The starting design is a 67-residue minibinder that sits against the edge of a β-sheet in its target, a bacterial phosphoesterase. Every pose and binding outcome described here comes from structure prediction, and none has been measured.

Target sequence: MWSSAAKTMKIAIIADTHDNLANLDRFFEAIAKREIEGLLHCGDVANIETLTYLTEHFSGEIKLACGNAEINREEFFDLAKQVKNLTVFDELGEWEIDGHRLAFIHKPDQTGELAETGRYDFIFHGHTHQPWIKQIGSVLIANPGALTGGTVAPTYTLFDSVTGRLELVRL

Starting binder: MRVAMKMRDGDELVAVFFVDDDGELYVYDLESERLTPVPDGVDVDDYELKRSSTGELTREEVLEAVR

The predicted pose of the binder on its target:
Amino acid sequence: MWSSAAKTMKIAIIADTHDNLANLDRFFEAIAKREIEGLLHCGDVANIETLTYLTEHFSGEIKLACGNAEINREEFFDLAKQVKNLTVFDELGEWEIDGHRLAFIHKPDQTGELAETGRYDFIFHGHTHQPWIKQIGSVLIANPGALTGGTVAPTYTLFDSVTGRLELVRL
Amino acid sequence: MRVAMKMRDGDELVAVFFVDDDGELYVYDLESERLTPVPDGVDVDDYELKRSSTGELTREEVLEAVR
Repeated sequence: MWSSAAKTMKIAIIADTHDNLANLDRFFEAIAKREIEGLLHCGDVANIETLTYLTEHFSGEIKLACGNAEINREEFFDLAKQVKNLTVFDELGEWEIDGHRLAFIHKPDQTGELAETGRYDFIFHGHTHQPWIKQIGSVLIANPGALTGGTVAPTYTLFDSVTGRLELVRL
Repeated sequence: MRVAMKMRDGDELVAVFFVDDDGELYVYDLESERLTPVPDGVDVDDYELKRSSTGELTREEVLEAVR
């Protein structure tokens, strides 16, 4: 008897939103036609009102790894208890999609060590606000950049579980 | 080589990142049509292409690979 929870998914990966609702709106418009079923946030949302806004404007699965700017963390975990499609991780998040093992963590300090565990195929992080990519063995490490932007253009990343490929998009 | 990541500016494909069987990362820039090794990682938004003359991939092959 076969009963699989494995599902092909397209997800968006963002970080460092820093309460920039205007860019969040632009992001939602950009992904509206792409059948995105999940959203992975690598931290620095930053306040609870912005996370609430995100949950109100995206109906798919949402997973957040808290970063530096999530100061009152209990309110983030409390929101996750009220919103069924929201999961909040204190530091290291994990998501397995169609056999791909994803890790996400706000600061890059541990990404090399995480790659060495052999437990992950992809490791995502934020913090530096710089879209970045590196391969370590069989593990791809990537930063989607900062959705808020700044001196570097705002960016986000898409992941396609069918192909196992990433796509970095300038907003 | 396999496609690891595409890079778009809006709807325009501007680069494709590849990983070979040894785990080495390369970037193919669609404007310059150059394939460049990037073994130490790369700032995706501000990379510099180094001279890496190769007949390994043509533009047509890259576009087919990401189709």

The binder's first strand runs alongside the target strand that spans R165 to R170. Binder residues A4, K6 and R8 make backbone hydrogen bonds to it, while M5 and M7 lie on a hydrophobic patch formed by target I133, L166 and L168. Binder F17 and L25 also touch I133.

Nearby, the binder loop from V42 to D45 follows target Q130 to I133, with backbone hydrogen bonds from V42 and V44. Salt bridges join binder R8 to target E167, and binder D9 and D45 to target R170. Each trial below applies one or more substitutions to the incumbent, the best design up to that point.

Trial 1 is D45L, and the predicted outcome is a gain of affinity. The binder's aspartate rested against target P131 and V152 and paired with R170. Leucine gives up the salt bridge and packs against P131 and T155, while binder L25 picks up a contact with target K134. A nonpolar side chain probably suits the proline ring better than a carboxylate, which is costly to pull out of water. D45L becomes the incumbent.

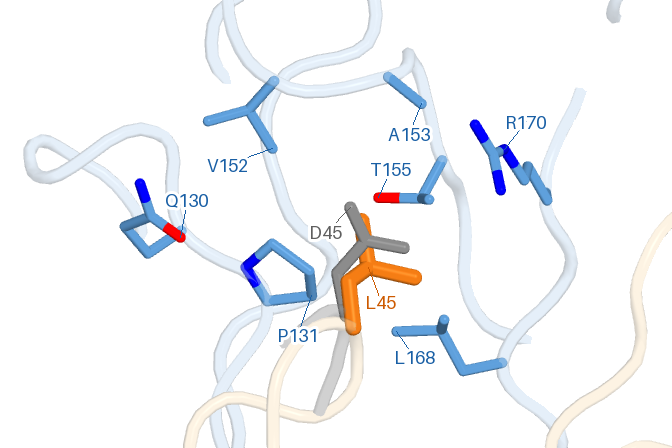
D45L near target P131, T155 and R170, with the old side chain in gray, the new one in orange and target residues in blue. In every panel, a dashed line is a polar contact in that particular model; the discussion ignores those that don't recur across predictions.

In trial 2, the D43N variant is modelled as a stronger binder than the incumbent. In the same binder loop, the aspartate lay against target W132. Asparagine keeps that contact and adds a hydrogen bond to target Q130. The two side chains are almost the same shape, but the amide is neutral and can donate hydrogen bonds as well as accept them, which may explain the gain. The incumbent now carries D43N+D45L.

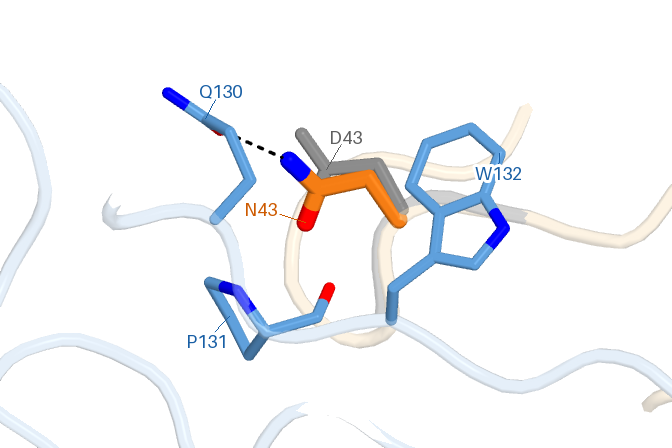
D43N beside target Q130, P131 and W132.

Trial 3 puts R8Q in the binder's first strand, with a neutral predicted influence on binding. Arginine formed a salt bridge with target E167 but also sat near the positive charge of target R34. Glutamine removes both interactions, still touches E167, and keeps the backbone hydrogen bonds to L168 and R170. Either attraction and repulsion roughly cancel, or neither matters much. The incumbent stays.

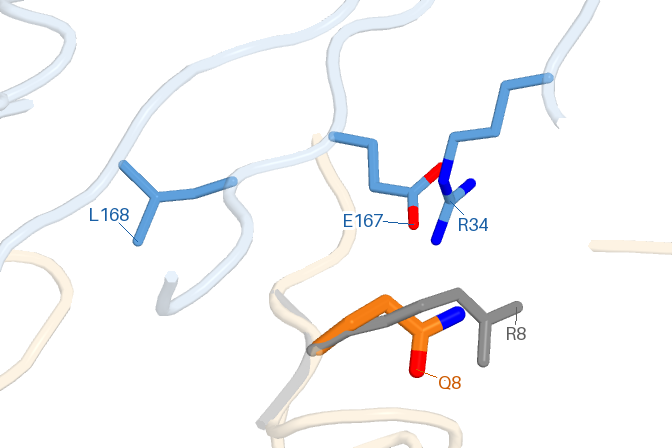
R8Q with target R34, E167 and L168.

Under V42I+V66W+R67E, trial 4, computed binding is far worse. Binder I42 keeps the backbone hydrogen bond to target I133. At the binder's C-terminus, where both original residues only grazed target R165, W66 gains a hydrogen bond to it through the backbone and E67 finds no lasting partner.

The losses appear in the first strand: binder M5 leaves target L168, and R8 and D9 lose their bonds to target R170. This trial alone cannot say which substitution is responsible, and all three are dropped.

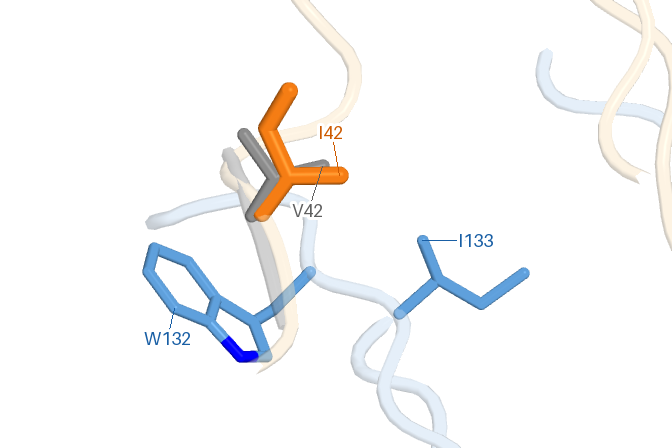
V42I next to target W132 and I133.

Trial 5 combines M5F+K6E+V44A, and by the model's reckoning it is a much weaker binder than the incumbent. Binder F5 touches the same hydrophobic residues as methionine did. E6 forms a salt bridge with target R165 but brings a negative charge close to E167. A44 keeps its backbone hydrogen bond yet loses all of valine's packing against target P131, W132, I133 and L168. That lost packing is a plausible cause, though the three effects cannot be separated. Nothing is carried forward.

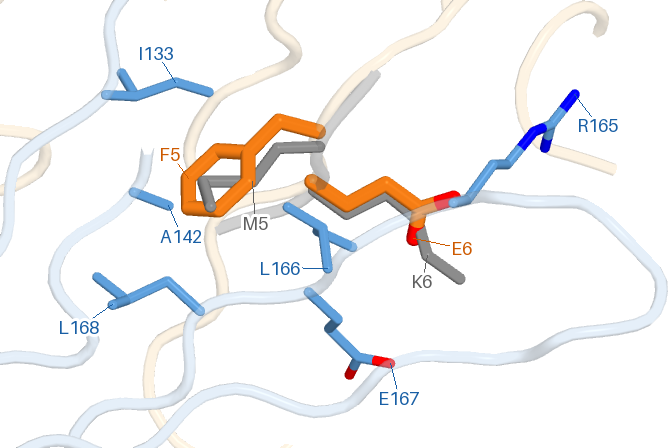
M5F and K6E with target I133, R165, L166, E167 and L168.

Trial 6, M7Q+L25K+V44Q, appears highly detrimental to predicted binding. Each substitution replaces a hydrophobic binder side chain with a polar one. Q7 nearly loses touch with target L168, and Q44 no longer packs on I133, although K25 does hydrogen-bond to the I133 backbone. Binder A4 and V42 lose their backbone bonds to the target as well. Taken together, the polar groups seem a poor match for this greasy surface, and the set is discarded.

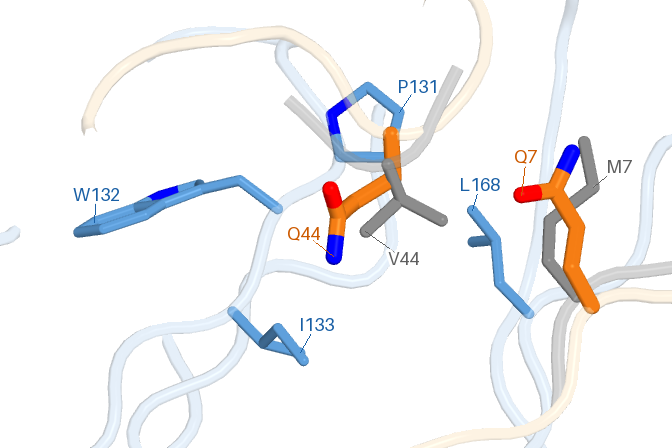
V44Q and M7Q around target P131, W132, I133 and L168.

Trial 7 is V66W alone, and the prediction is a large loss of affinity. Like valine, tryptophan at the end of the binder's helix only brushes target R165, while binder M5 again loses contact with target L168. The bulky ring may disturb how the helix sits against the rest of the binder, but the contacts do not show how. This substitution could be enough to account for trial 4. Valine stays.

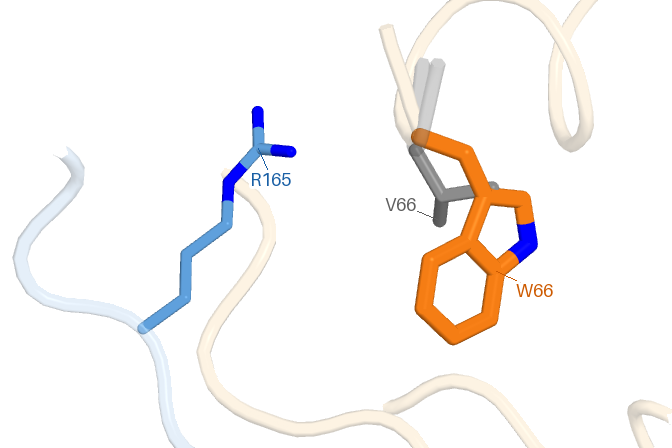
V66W near target R165.

In trial 8, the V42W variant is expected to bind far more weakly than the incumbent. The backbone hydrogen bond from this binder position to target I133 disappears, and the tryptophan makes only glancing contact with P131 and W132. Binder V44 also comes away from I133. The ring is probably too large to let the loop lie flush against the target, and it is not kept.

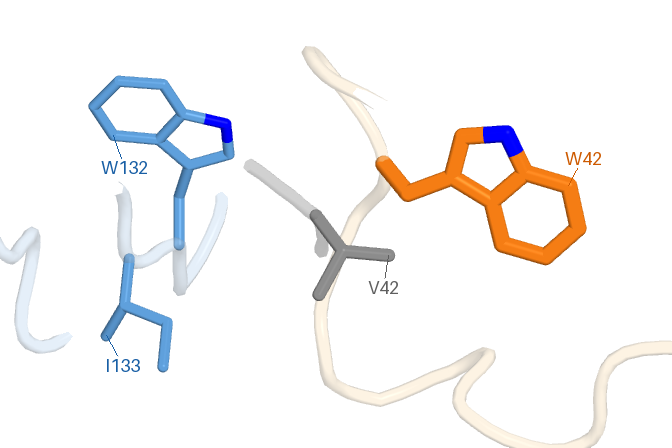
V42W beside target W132 and I133.

Trial 9, R8E in the first strand, disfavors binding in the prediction. The binder's salt bridge with target E167 turns into a meeting of two negative charges. The backbone bonds from position 8 to target L168 and R170 go, as does the salt bridge between binder D9 and target R170. Since glutamine was tolerated here, repulsion is a likelier explanation than the missing arginine. The incumbent is unchanged.

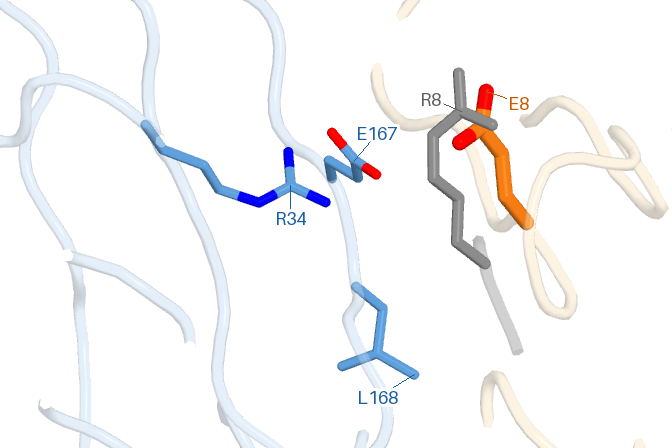
R8E with target R34, E167 and L168.

Under M5L, trial 10, modelled binding is essentially unaffected. Leucine packs against target I133, L166 and L168, just as the binder's methionine did. The two are similar in size and both nonpolar, so the patch seems to accept either. With no clear gain, the incumbent keeps methionine.

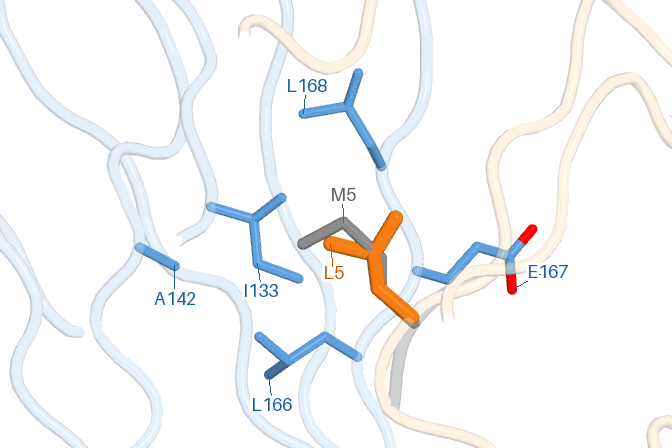
M5L among target I133, L166 and L168.

Trial 11 is M5R, which the model reckons a far weaker binder than the incumbent. No reliable pose emerges, so there are no new contacts to read. In the earlier pose, arginine would place a charge among target I133, L166 and L168, whose side chains cannot replace the water it would shed. That is the likely problem, and the substitution is set aside.

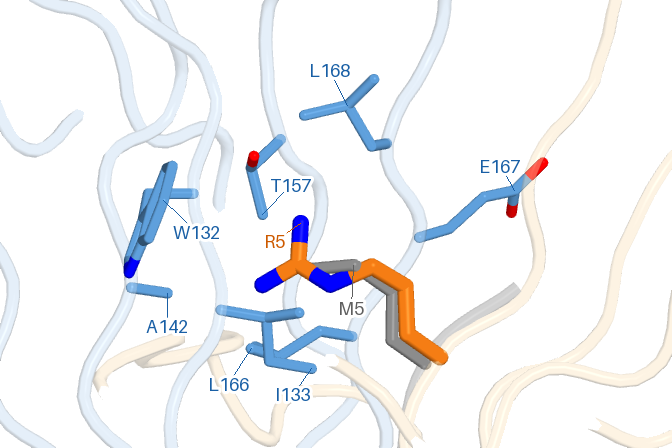
M5R laid onto the earlier design's pose, near target I133, L166 and L168.

Trial 12, R8K, appears inconsequential for predicted binding. Lysine touches target E167 and keeps the binder's backbone bonds to L168 and R170, but it neither forms the salt bridge nor comes close to target R34. As with glutamine, the salt bridge looks dispensable. Arginine remains.

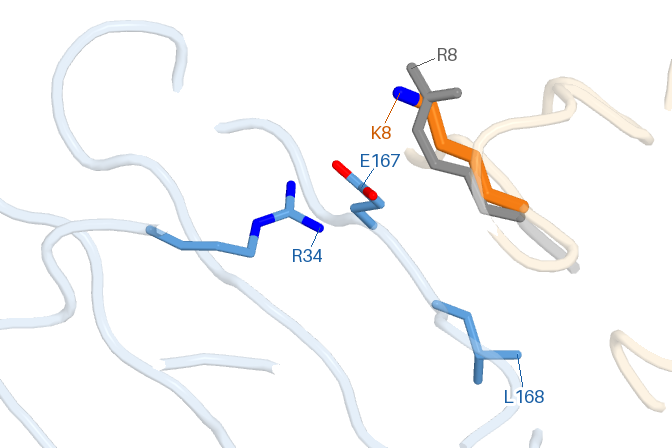
R8K with target R34, E167 and L168.

Trial 13 is M7L+G23Y+V38L, and the predicted outcome is a loss of affinity. Binder L7 rests on target L168 as methionine did, and loop position 38 has no steady target contact before or after. Y23, in the binder's third strand, reaches target G137 and S138, where glycine hardly touched the surface. The contacts do not explain the decline. Replacing a glycine can strain a backbone, but that substitution is not tested alone. None of the three is kept.

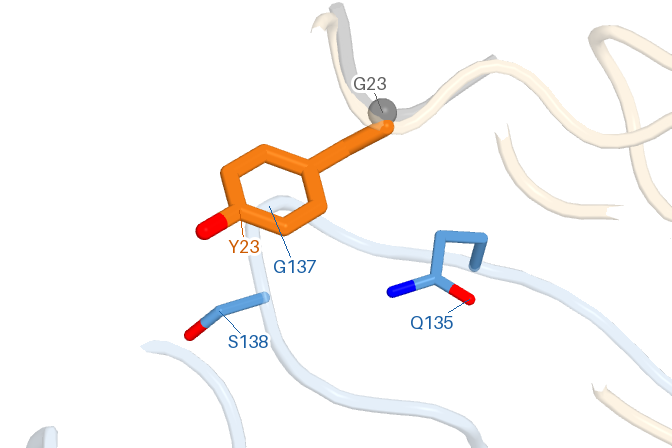
G23Y near target Q135, G137 and S138.

In trial 14, the M5F+D11S+A65E variant is computed to be a much weaker binder than the incumbent. The model cannot place it with confidence. Before the change, binder M5 sat in the hydrophobic patch, D11 had no steady target contact, and the A65 backbone bonded to target R165. Both variants containing M5F have fared badly, hinting that a rigid ring fits poorly there, but each carried other substitutions. The incumbent holds.

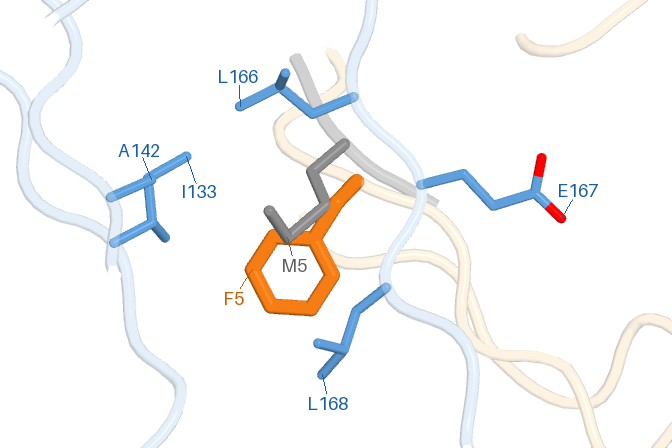
M5F with target I133, L166 and L168.

Trial 15 places D40A in a binder loop, and it is predicted to disfavor binding strongly. The aspartate only skimmed target W132 and K134, and alanine still skims W132. Farther along the loop, however, binder V42 loses its backbone bond to target I133, N43 leaves W132, and V44 leaves I133. D40 may hold the loop in shape, which would make it important despite so little direct contact. It stays.

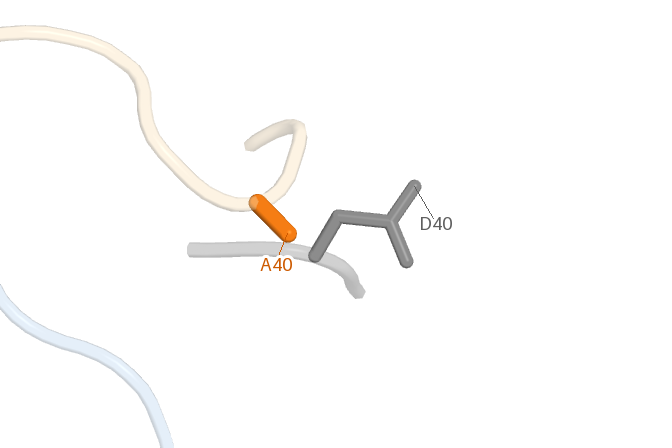
D40A, with no target residue close enough to be drawn.

Under V42L+N43V+L45M, trial 16, expected binding is worse. Binder L42 loses the backbone bond to target I133. V43 packs against Q130, P131 and W132, but its side chain cannot make asparagine's hydrogen bond. M45 lies against P131, L168 and R170, while V44 loses its packing on P131. The loop seems less well seated, though no single substitution can be blamed, and all are dropped.

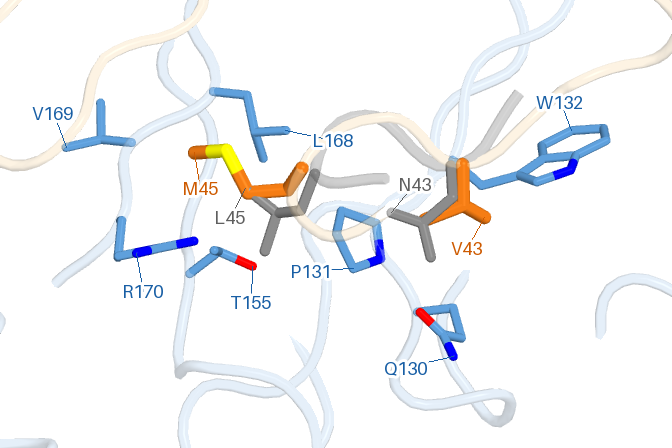
L45M and N43V along target Q130, P131, W132, L168 and R170.

Trial 17 is M5L+K6L+M7L, and by the model's reckoning it is a stronger binder than the incumbent. In the binder's first strand, L5 packs against target I133 and L166, and L7 against L168. L6 keeps the backbone bonds to L166 and L168 but gives up lysine's contact with E167. Elsewhere, binder V42 gains packing on target I133 and the V66 backbone bonds to R165, while R8 loses its backbone bonds to the target.

These mixed changes offer no simple explanation. M5L alone was neutral, which points to K6L, M7L or the combination, but neither of those two is isolated. All three are carried forward.

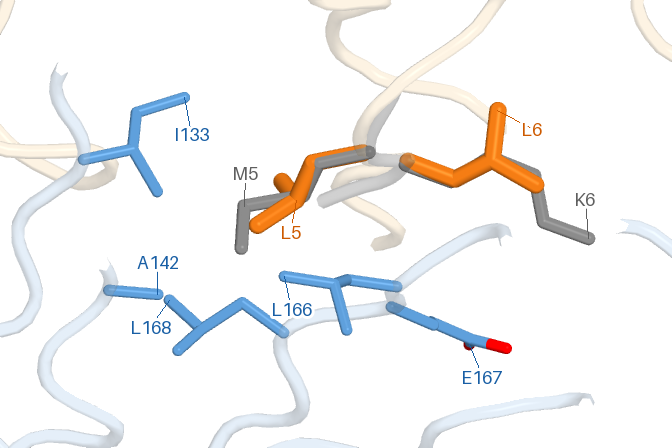
M5L and K6L with target I133, L166, E167 and L168.

The best design overall is therefore M5L+K6L+M7L+D43N+D45L. It is predicted to bind far better than the starting design, with a confidently modelled interface.

Final binder: MRVALLLRDGDELVAVFFVDDDGELYVYDLESERLTPVPDGVNVLDYELKRSSTGELTREEVLEAVR

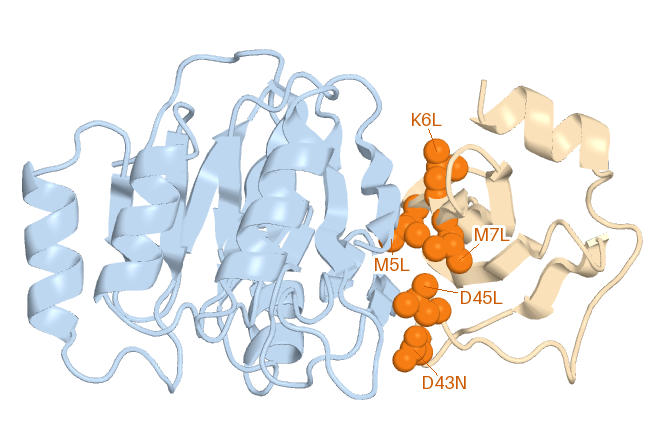
The final complex, with the target in pale blue, the binder in pale orange and the side chains that differ from the start as orange spheres.

For this target, the predictions favor a binder that pairs its backbone with target L166 and L168 through positions 4 and 6, and with I133 and P131 through positions 42 and 44. Between those anchors, they favor covering the hydrophobic patch with leucine or methionine at 5 and 7, valine at 44, and the original F17 and L25. The best design also has leucine at 6. In the binder loop, asparagine at 43 suits target Q130, and leucine at 45 is preferred to an aspartate paired with target R170. Binder position 8 accepts arginine, lysine or glutamine.

The predictions argue against arginine at binder position 5, glutamate at 8 beside target E167, tryptophan at 42 or 66, and trading D40 for alanine. On the weaker evidence of combined substitutions, they also discourage phenylalanine at 5, alanine at 44, and polar side chains at 7, 25 and 44.